Substitutions in a minibinder against UPF0235 protein FVE67_08905

The binder covered a surface of the bacterial UPF0235 protein FVE67_08905 made of strands and the loops adjoining them. A loop near the target's N-terminus presented histidine, proline and glutamate, the strands offered leucines among charged and hydroxyl-bearing side chains, and a later loop exposed the backbone of a glycine and a glutamate.

Target sequence: MSAIKPHPEGTLLRIHVQPKARRTELAGSHGEALKIRVAAPALEGRANRALLEFLAQTLDLKKADLELLSGERSREKTVLIRGVSPEEVSRRLDLR

Starting sequence of the 77-residue minibinder: QRKAREALRLLREMGRTSGSEAREVYREARRVVDALGLSREQREQIFEAMMEIWHRRDPRSPRARAALRLLERLAAQ

Folding the sequences together gives this model.
């Protein structure tokens, strides 16, 4: 899947955020990105925190293992997932 | 500034190396870029370019070239 790519420190996850959702959930693909609905306004701080929290819970990782590398003020975001391979990320997100 | 010139060199080197060597160049480039005192937007622009160079091994893409020009401007200050 093109949304999940290797990174020197782990895995890159490219995300398209759909804000103002009723609940935060995986929502398939958006082009070459993973689409995630986020139950928060499209505000950079609040939506970003909700996204990272969701990913940490879904991937069974600490928030410290995740870094928002780009897209703080954009729906198109890139998250670094430290210490986990692309294959393991894909499995934990149930994308096979 | 000196750090900007170093970052520029490292991003160019990243596009010419592979394997574990490229990984080490990436880590050094990341550290130097973090030390540049860039705005959030500038850092994100450069990080996106670094990831593009890492995956495509080509610093000539529009995003990579824009990031290199930013660093060139900073190096000339």
């Amino acid at each position: 899947m093109s949304a999940i790519k290797p990174h020197p420190e782990g895995t890159l996850l490219r995300i398209h955020v759909q804000p103002k959702a009723r609940r935060t959930e995986l929502a398939g693909s958006h082009g070459e990105a993973l689409k995630i609905r986020v139950a928060a306004p499209a505000l950079e701080g609040r939506a970003n925190r909700a996204l990272l929290e969701f990913l940490a819970q879904t991937l069974d990782l600490k928030k410290a293992d995740l870094e928002l590398l780009s897209g703080e003020r954009s729906r198109e975001k890139t998250v670094l997932i430290r210490g986990v391979s692309p294959e393991e990320v894909s499995r934990r997100l149930d994308l096979r | 500034q000196r750090k900007a010139r170093e970052a520029l060199r490292l991003l160019r080197e990243m596009g010419r190396t592979s394997g574990s060597e490229a990984r080490e160049v990436y880590r050094e480039a990341r550290r130097v870029v973090d030390a540049l005192g860039l705005s959030r937007e500038q850092r994100e622009q450069i990080f996106e370019a670094m990831m593009e160079i890492w995956h495509r091994r080509d610093p000539r893409s529009p995003r990579a070239r824009a990031a290199l020009r930013l660093l060139e401007r900073l190096a000339a200050q």

All structures and effects on binding described here were computed, not measured, and reflect how a structure prediction judged each interface.

In the starting design, R23 and Y26 of binder helix 2 lay against target P8, while binder R30 formed a salt bridge with target E67. Helix 3 ran from target E72, met by binder R40 and E44, past target R14 and L12, met by binder E48 and M51, to target P8 and K5, met by binder W54 and H55. Each candidate was made from the current lead, initially this design, and compared with it. Below, target residues are identified as such, and all others belong to the binder.

The binder bearing R23E was predicted to engage the target about as tightly as the current lead. The arginine had rested against target P8, whereas the glutamate only grazed it, and binder R30 gained a salt bridge with target E9. The two changes may have offset each other. The lead kept R23.

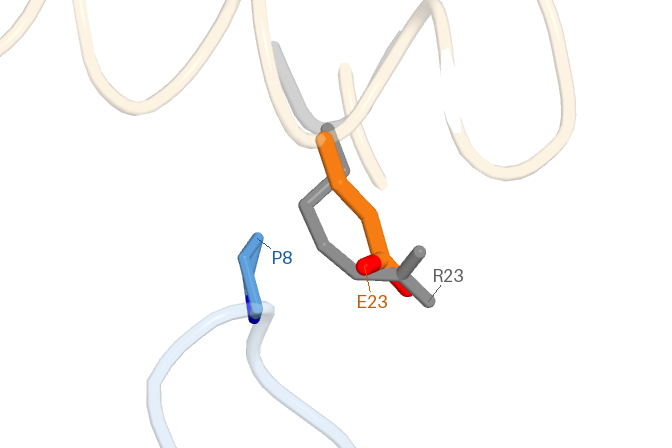
R23E beside target P8, with the old side chain in gray, the new one in orange and the target in blue. Here and below, any dashes link polar atoms that lie close in one sampled model; the text counts only contacts that most of the models share.

L8R+Q45A+R56K was evaluated for its effect on binding, and the computed call was favorable. Position 8 in helix 1 and positions 45 and 56 in helix 3 had no lasting contact with the target before or after. The contacts therefore did not explain the gain, and no single substitution could be credited. This candidate became the current lead.

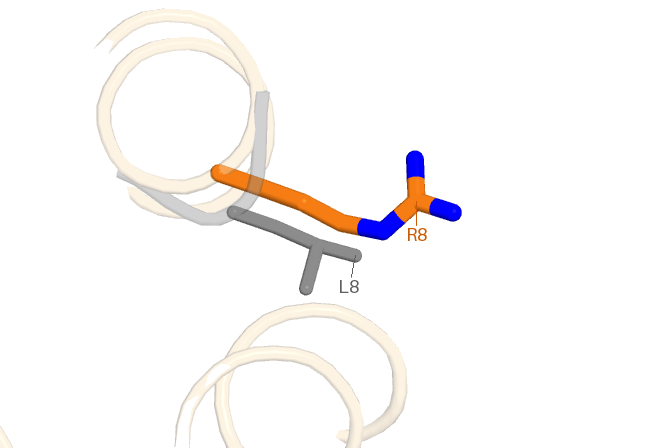
L8R, with no target residue near enough to be drawn.

R23W was classified as strongly reducing predicted affinity. With tryptophan replacing the arginine that lay against target P8, the binder could no longer be placed reliably on the target. Since glutamate had been tolerated here, the bulky, rigid ring was a likelier cause than the loss of positive charge. The candidate was set aside.

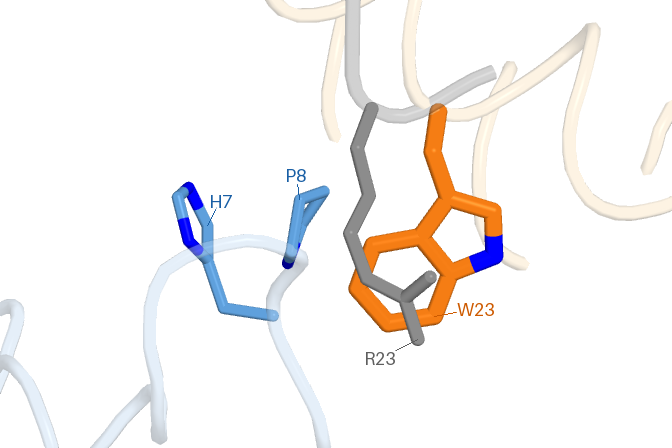
R23W with target H7 and P8.

Against the target, the R30M+R40L+E44K form was predicted to perform far worse than the current lead. It yielded no dependable model of the complex and was dropped. In the lead, R30 and R40 had formed salt bridges with target E67 and E72, and binder E44 had hydrogen-bonded to the backbone of target G71. Methionine and leucine cannot form salt bridges, and lysine cannot replace glutamate as a hydrogen-bond acceptor, but their separate effects were not resolved.

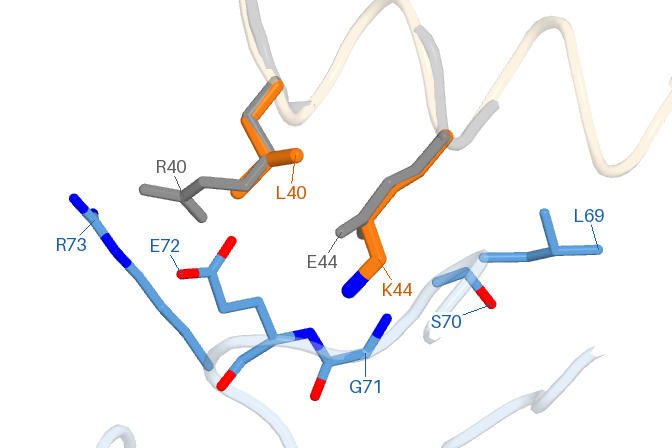
E44K and R40L, overlaid on the earlier design's pose, with target L69 through R73.

The R40V variant was expected to bind about as tightly as the current lead. R40, in helix 3, had formed a salt bridge with target E72 but also lay against the like-charged target R73. The short valine scarcely reached either, so an attraction and a repulsion may have been removed together. The lead was unchanged.

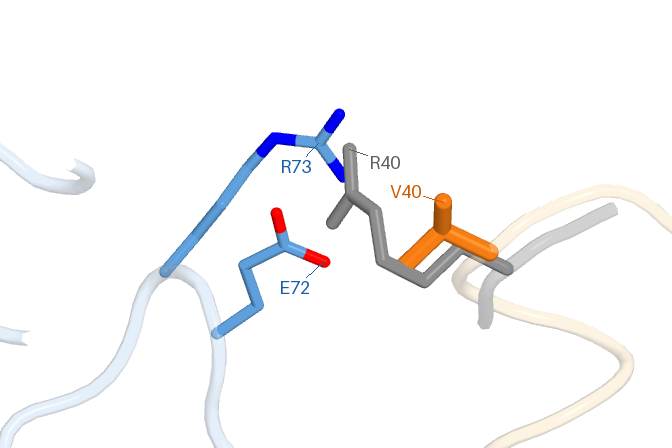
R40V with target E72 and R73.

The binder bearing E44R+M51F+H55Q was predicted to engage the target far less tightly than the current lead. These helix 3 positions had supplied a hydrogen bond to the backbone of target G71, nonpolar contact with target L12, and contact with target K5 plus a hydrogen bond to the backbone of target P6. The variant's placement was too uncertain to assign new contacts. The charge reversal, the larger ring and the loss of histidine could each have contributed, and none was retained.

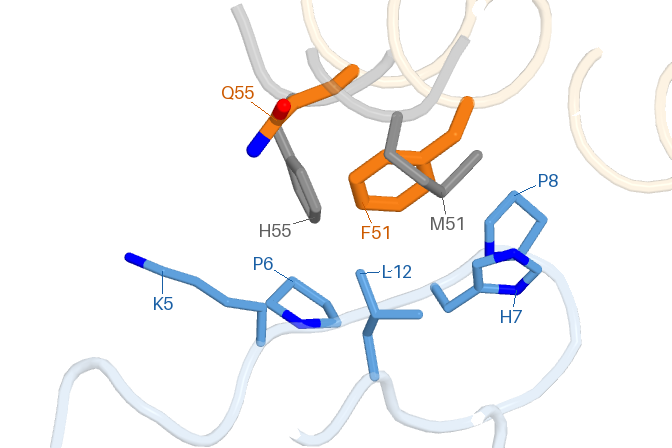
M51F and H55Q with target K5, P6, H7, P8 and L12.

For F47Y, the predicted effect on binding was favorable. The phenylalanine in helix 3 had only brushed target L69, whereas tyrosine settled against it, and binder R27 gained a salt bridge with target E9. Tyrosine keeps the aromatic ring and extends it with a hydroxyl, which may have suited a leucine lying among polar residues. F47Y was carried into the current lead.

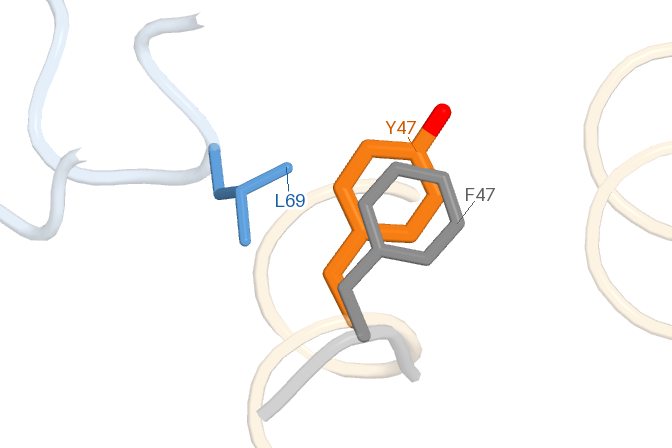
F47Y with target L69.

R27E+Y47F+M51L was classed as causing a large drop in predicted affinity. E27 lost the salt bridge with target E9, which paired with binder R30 instead and no longer touched binder Y26. F47 made only marginal contact with target L69. L51 still met target L12 but not target H7 and P8, both of which the longer methionine reached in the lead. Any of these losses could have mattered, and the candidate was rejected.

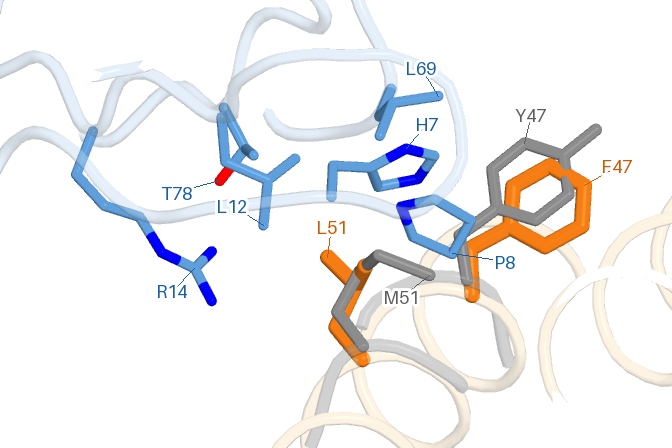
M51L and Y47F with target residues including H7, P8, L12 and L69.

The Y26H form performed worse than the current lead in the predictions. Tyrosine had lain across target H7, P8 and E9 and hydrogen-bonded to target H7, whereas histidine retained only the proline contact. Target E9 also changed salt-bridge partner from binder R27 to R30. The smaller ring was probably too short to span this loop, and Y26 stayed.

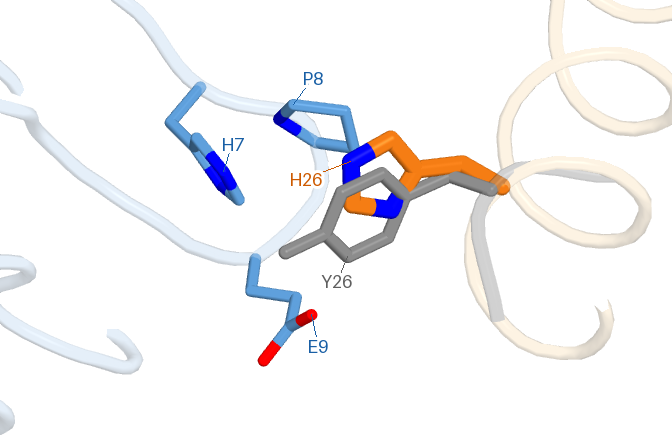
Y26H with target H7, P8 and E9.

The R8E+V25L+W54Y variant was expected to bind less tightly than the current lead. Binder positions 8 and 25 had no persistent target contact in either form, and Y54 met target P8 as tryptophan had. The losses appeared elsewhere: the hydrogen bond from R23 to the backbone of target P8 and the salt bridge from R27 to target E9. This suggested an indirect effect on helix 2, not attributable to any one substitution. The lead was retained.

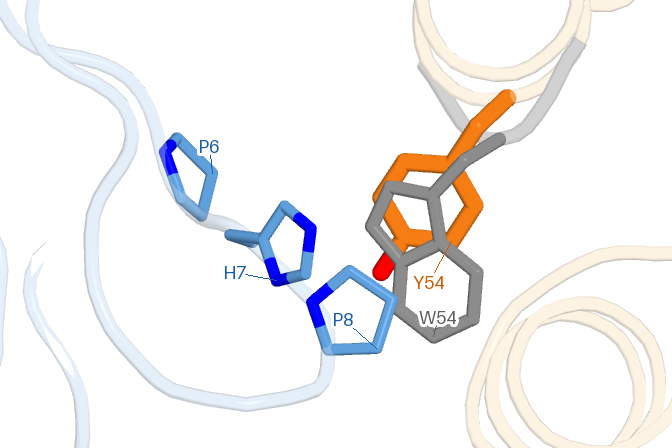
W54Y with target P6, H7 and P8.

With Y26R+Y47M+E48T, the binder was predicted to engage the target much less tightly than the current lead. No trustworthy bound arrangement emerged, and the candidate was discarded. It lacked the aromatic rings that had covered the target's H7 to E9 loop and target L69. It also lacked E48, which had formed a salt bridge with target R14 and hydrogen bonds with target S70 and T78. A short, neutral threonine seemed unlikely to sustain that network, although its effect was not isolated.

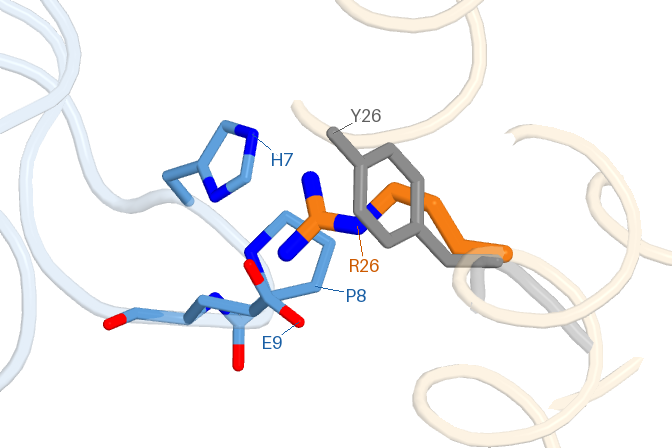
Y26R, overlaid on the earlier design's pose, with target H7, P8 and E9.

Q1M was evaluated next, and the computed call was strongly favorable. Neither side chain at this N-terminal loop position made sustained contact with the target. Elsewhere, A22 came to rest against target P8 and binder W54 against target P6, while binder R23 lost its hydrogen bond to the backbone of target P8. The binder may have seated slightly differently, but the contacts offered no direct explanation for so large a gain. This candidate became the current lead.

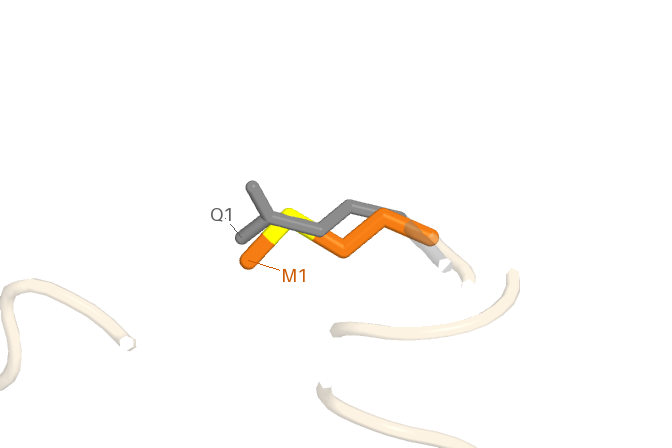
Q1M, with no target residue within drawing range.

Y47F+M51K+W54Y was classified as sharply lowering modelled affinity. In the lead, Y47 had covered target L69, binder M51 had met target H7, P8 and L12, and binder W54 had lain along target P6, H7 and P8. The variant could not be positioned with any certainty. A charged lysine in methionine's largely nonpolar setting was a plausible liability, though the aromatic substitutions may have added to it. None was carried forward.

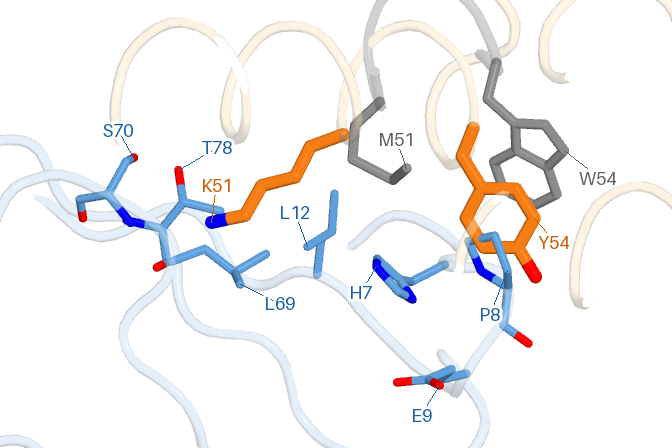
W54Y and M51K, overlaid on the earlier design's pose, with target residues including H7, P8, L12 and L69.

The R30D form was predicted to fare far worse against the target than the current lead. The arginine in helix 2 had paired with target E67 despite the nearby positive charge of target R82, and with aspartate there was no convincing bound model. The substitution probably replaced that attraction with repulsion, while being too short to benefit from target R82. The lead kept R30.

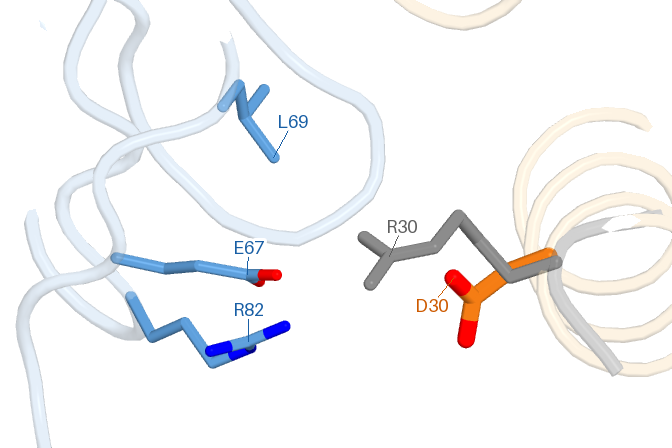
R30D, overlaid on the earlier design's pose, with target E67, L69 and R82.

The R27E+E44Q+M51I variant was expected to bind far less tightly than the current lead. E27 gave up the salt bridge with target E9. Q44 lay against target L69 and S70 but lacked glutamate's hydrogen bonds to the backbone of target G71 and E72, and binder I51 reached only target L12. A22 and Y26 also lost contact with target P8 and E9, respectively. New salt bridges from binder R30 to target E9 and from binder E41 to target R73 apparently did not compensate, and the lead stood.

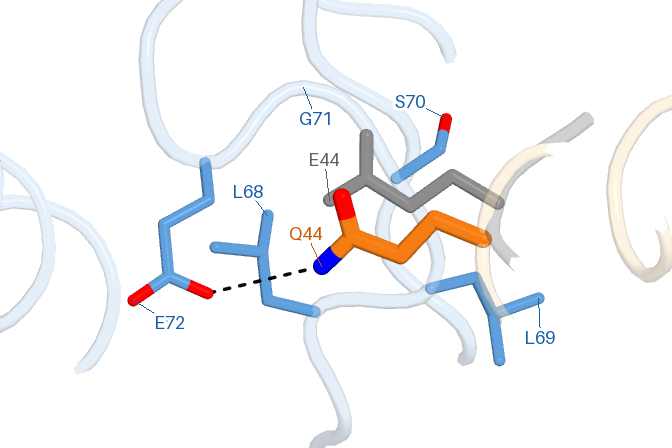
E44Q with target L68 through E72.

The binder bearing W54Y alone was predicted to engage the target about as tightly as the current lead. Tyrosine kept contact with target H7 and P8 but not target P6, and binder Y26 lost its hydrogen bond to target H7. A smaller aromatic ring thus seemed adequate, suggesting that the earlier combinations containing W54Y had suffered from their other substitutions or from joint effects. The lead kept W54.

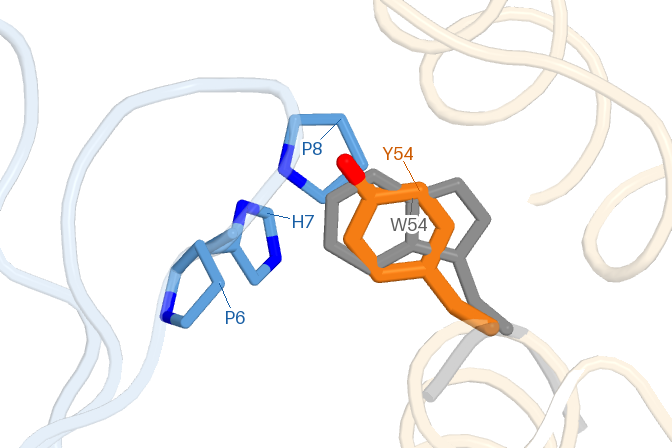
W54Y beside target P6, H7 and P8.

R23W was evaluated again, now in the lead containing Y47 and M1, and the computed call was strongly unfavorable. This time tryptophan was modelled against target P8, as arginine had been. However, binder A22 and M51 both lost contact with that proline, and binder R27 lost its salt bridge with target E9. The large ring appeared to hold its contact at the expense of others around the loop, and it was not adopted.

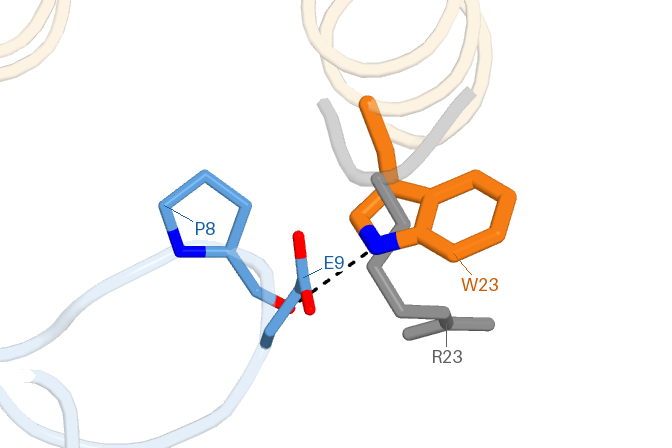
R23W with target P8 and E9.

E44Q on its own was classified as greatly reducing predicted affinity. Glutamate had rested on target S70 and hydrogen-bonded to the backbone of target G71 and E72, whereas the glutamine variant had no well-defined position on the target. Because the side chains are similar in size, the charged carboxylate was probably what mattered: both of its oxygens can accept hydrogen bonds from backbone NH groups. This was consistent with the poor predictions for every combination that placed lysine, arginine or glutamine here. E44 was retained.

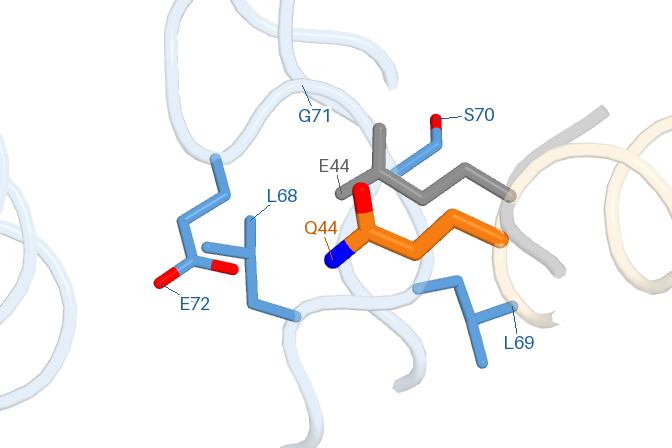
E44Q beside target L68, L69, S70, G71 and E72.

The best design overall carried Q1M+L8R+Q45A+F47Y+R56K. Its predicted binding was far better than that of the starting design, and its interface was modelled with confidence.

Final sequence: MRKAREARRLLREMGRTSGSEAREVYREARRVVDALGLSREQREAIYEAMMEIWHKRDPRSPRARAALRLLERLAAQ

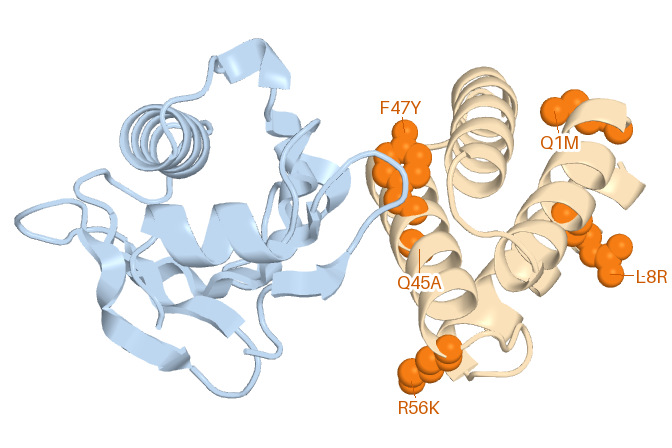
The final complex, with the target in pale blue, the binder in pale orange and side chains that differ from the start as orange spheres.

Overall, the predictions favored a binder that covered the loop around target P8 with aromatic and nonpolar side chains and matched the rest of the site with well-placed charges. Single substitutions gave the clearest support for glutamate at binder position 44 against the backbone of target G71 and E72, arginine at 30 opposite target E67, tyrosine at 26 across target H7 to E9, and tyrosine at 47 against target L69. Support was less direct for R27 at target E9, binder E48 at target R14, a long, nonpolar M51 between target L12 and the loop, and H55 at target K5 and P6, because these were changed only in combinations.

Binder position 40 tolerated valine, 54 tolerated tyrosine and 23 tolerated glutamate. The predictions also favored M1 and the group R8, A45 and K56, for reasons the contacts left open. They argued against tryptophan at 23, histidine at 26, aspartate at 30 and loss of the carboxylate at 44, even to a side chain as similar as glutamine.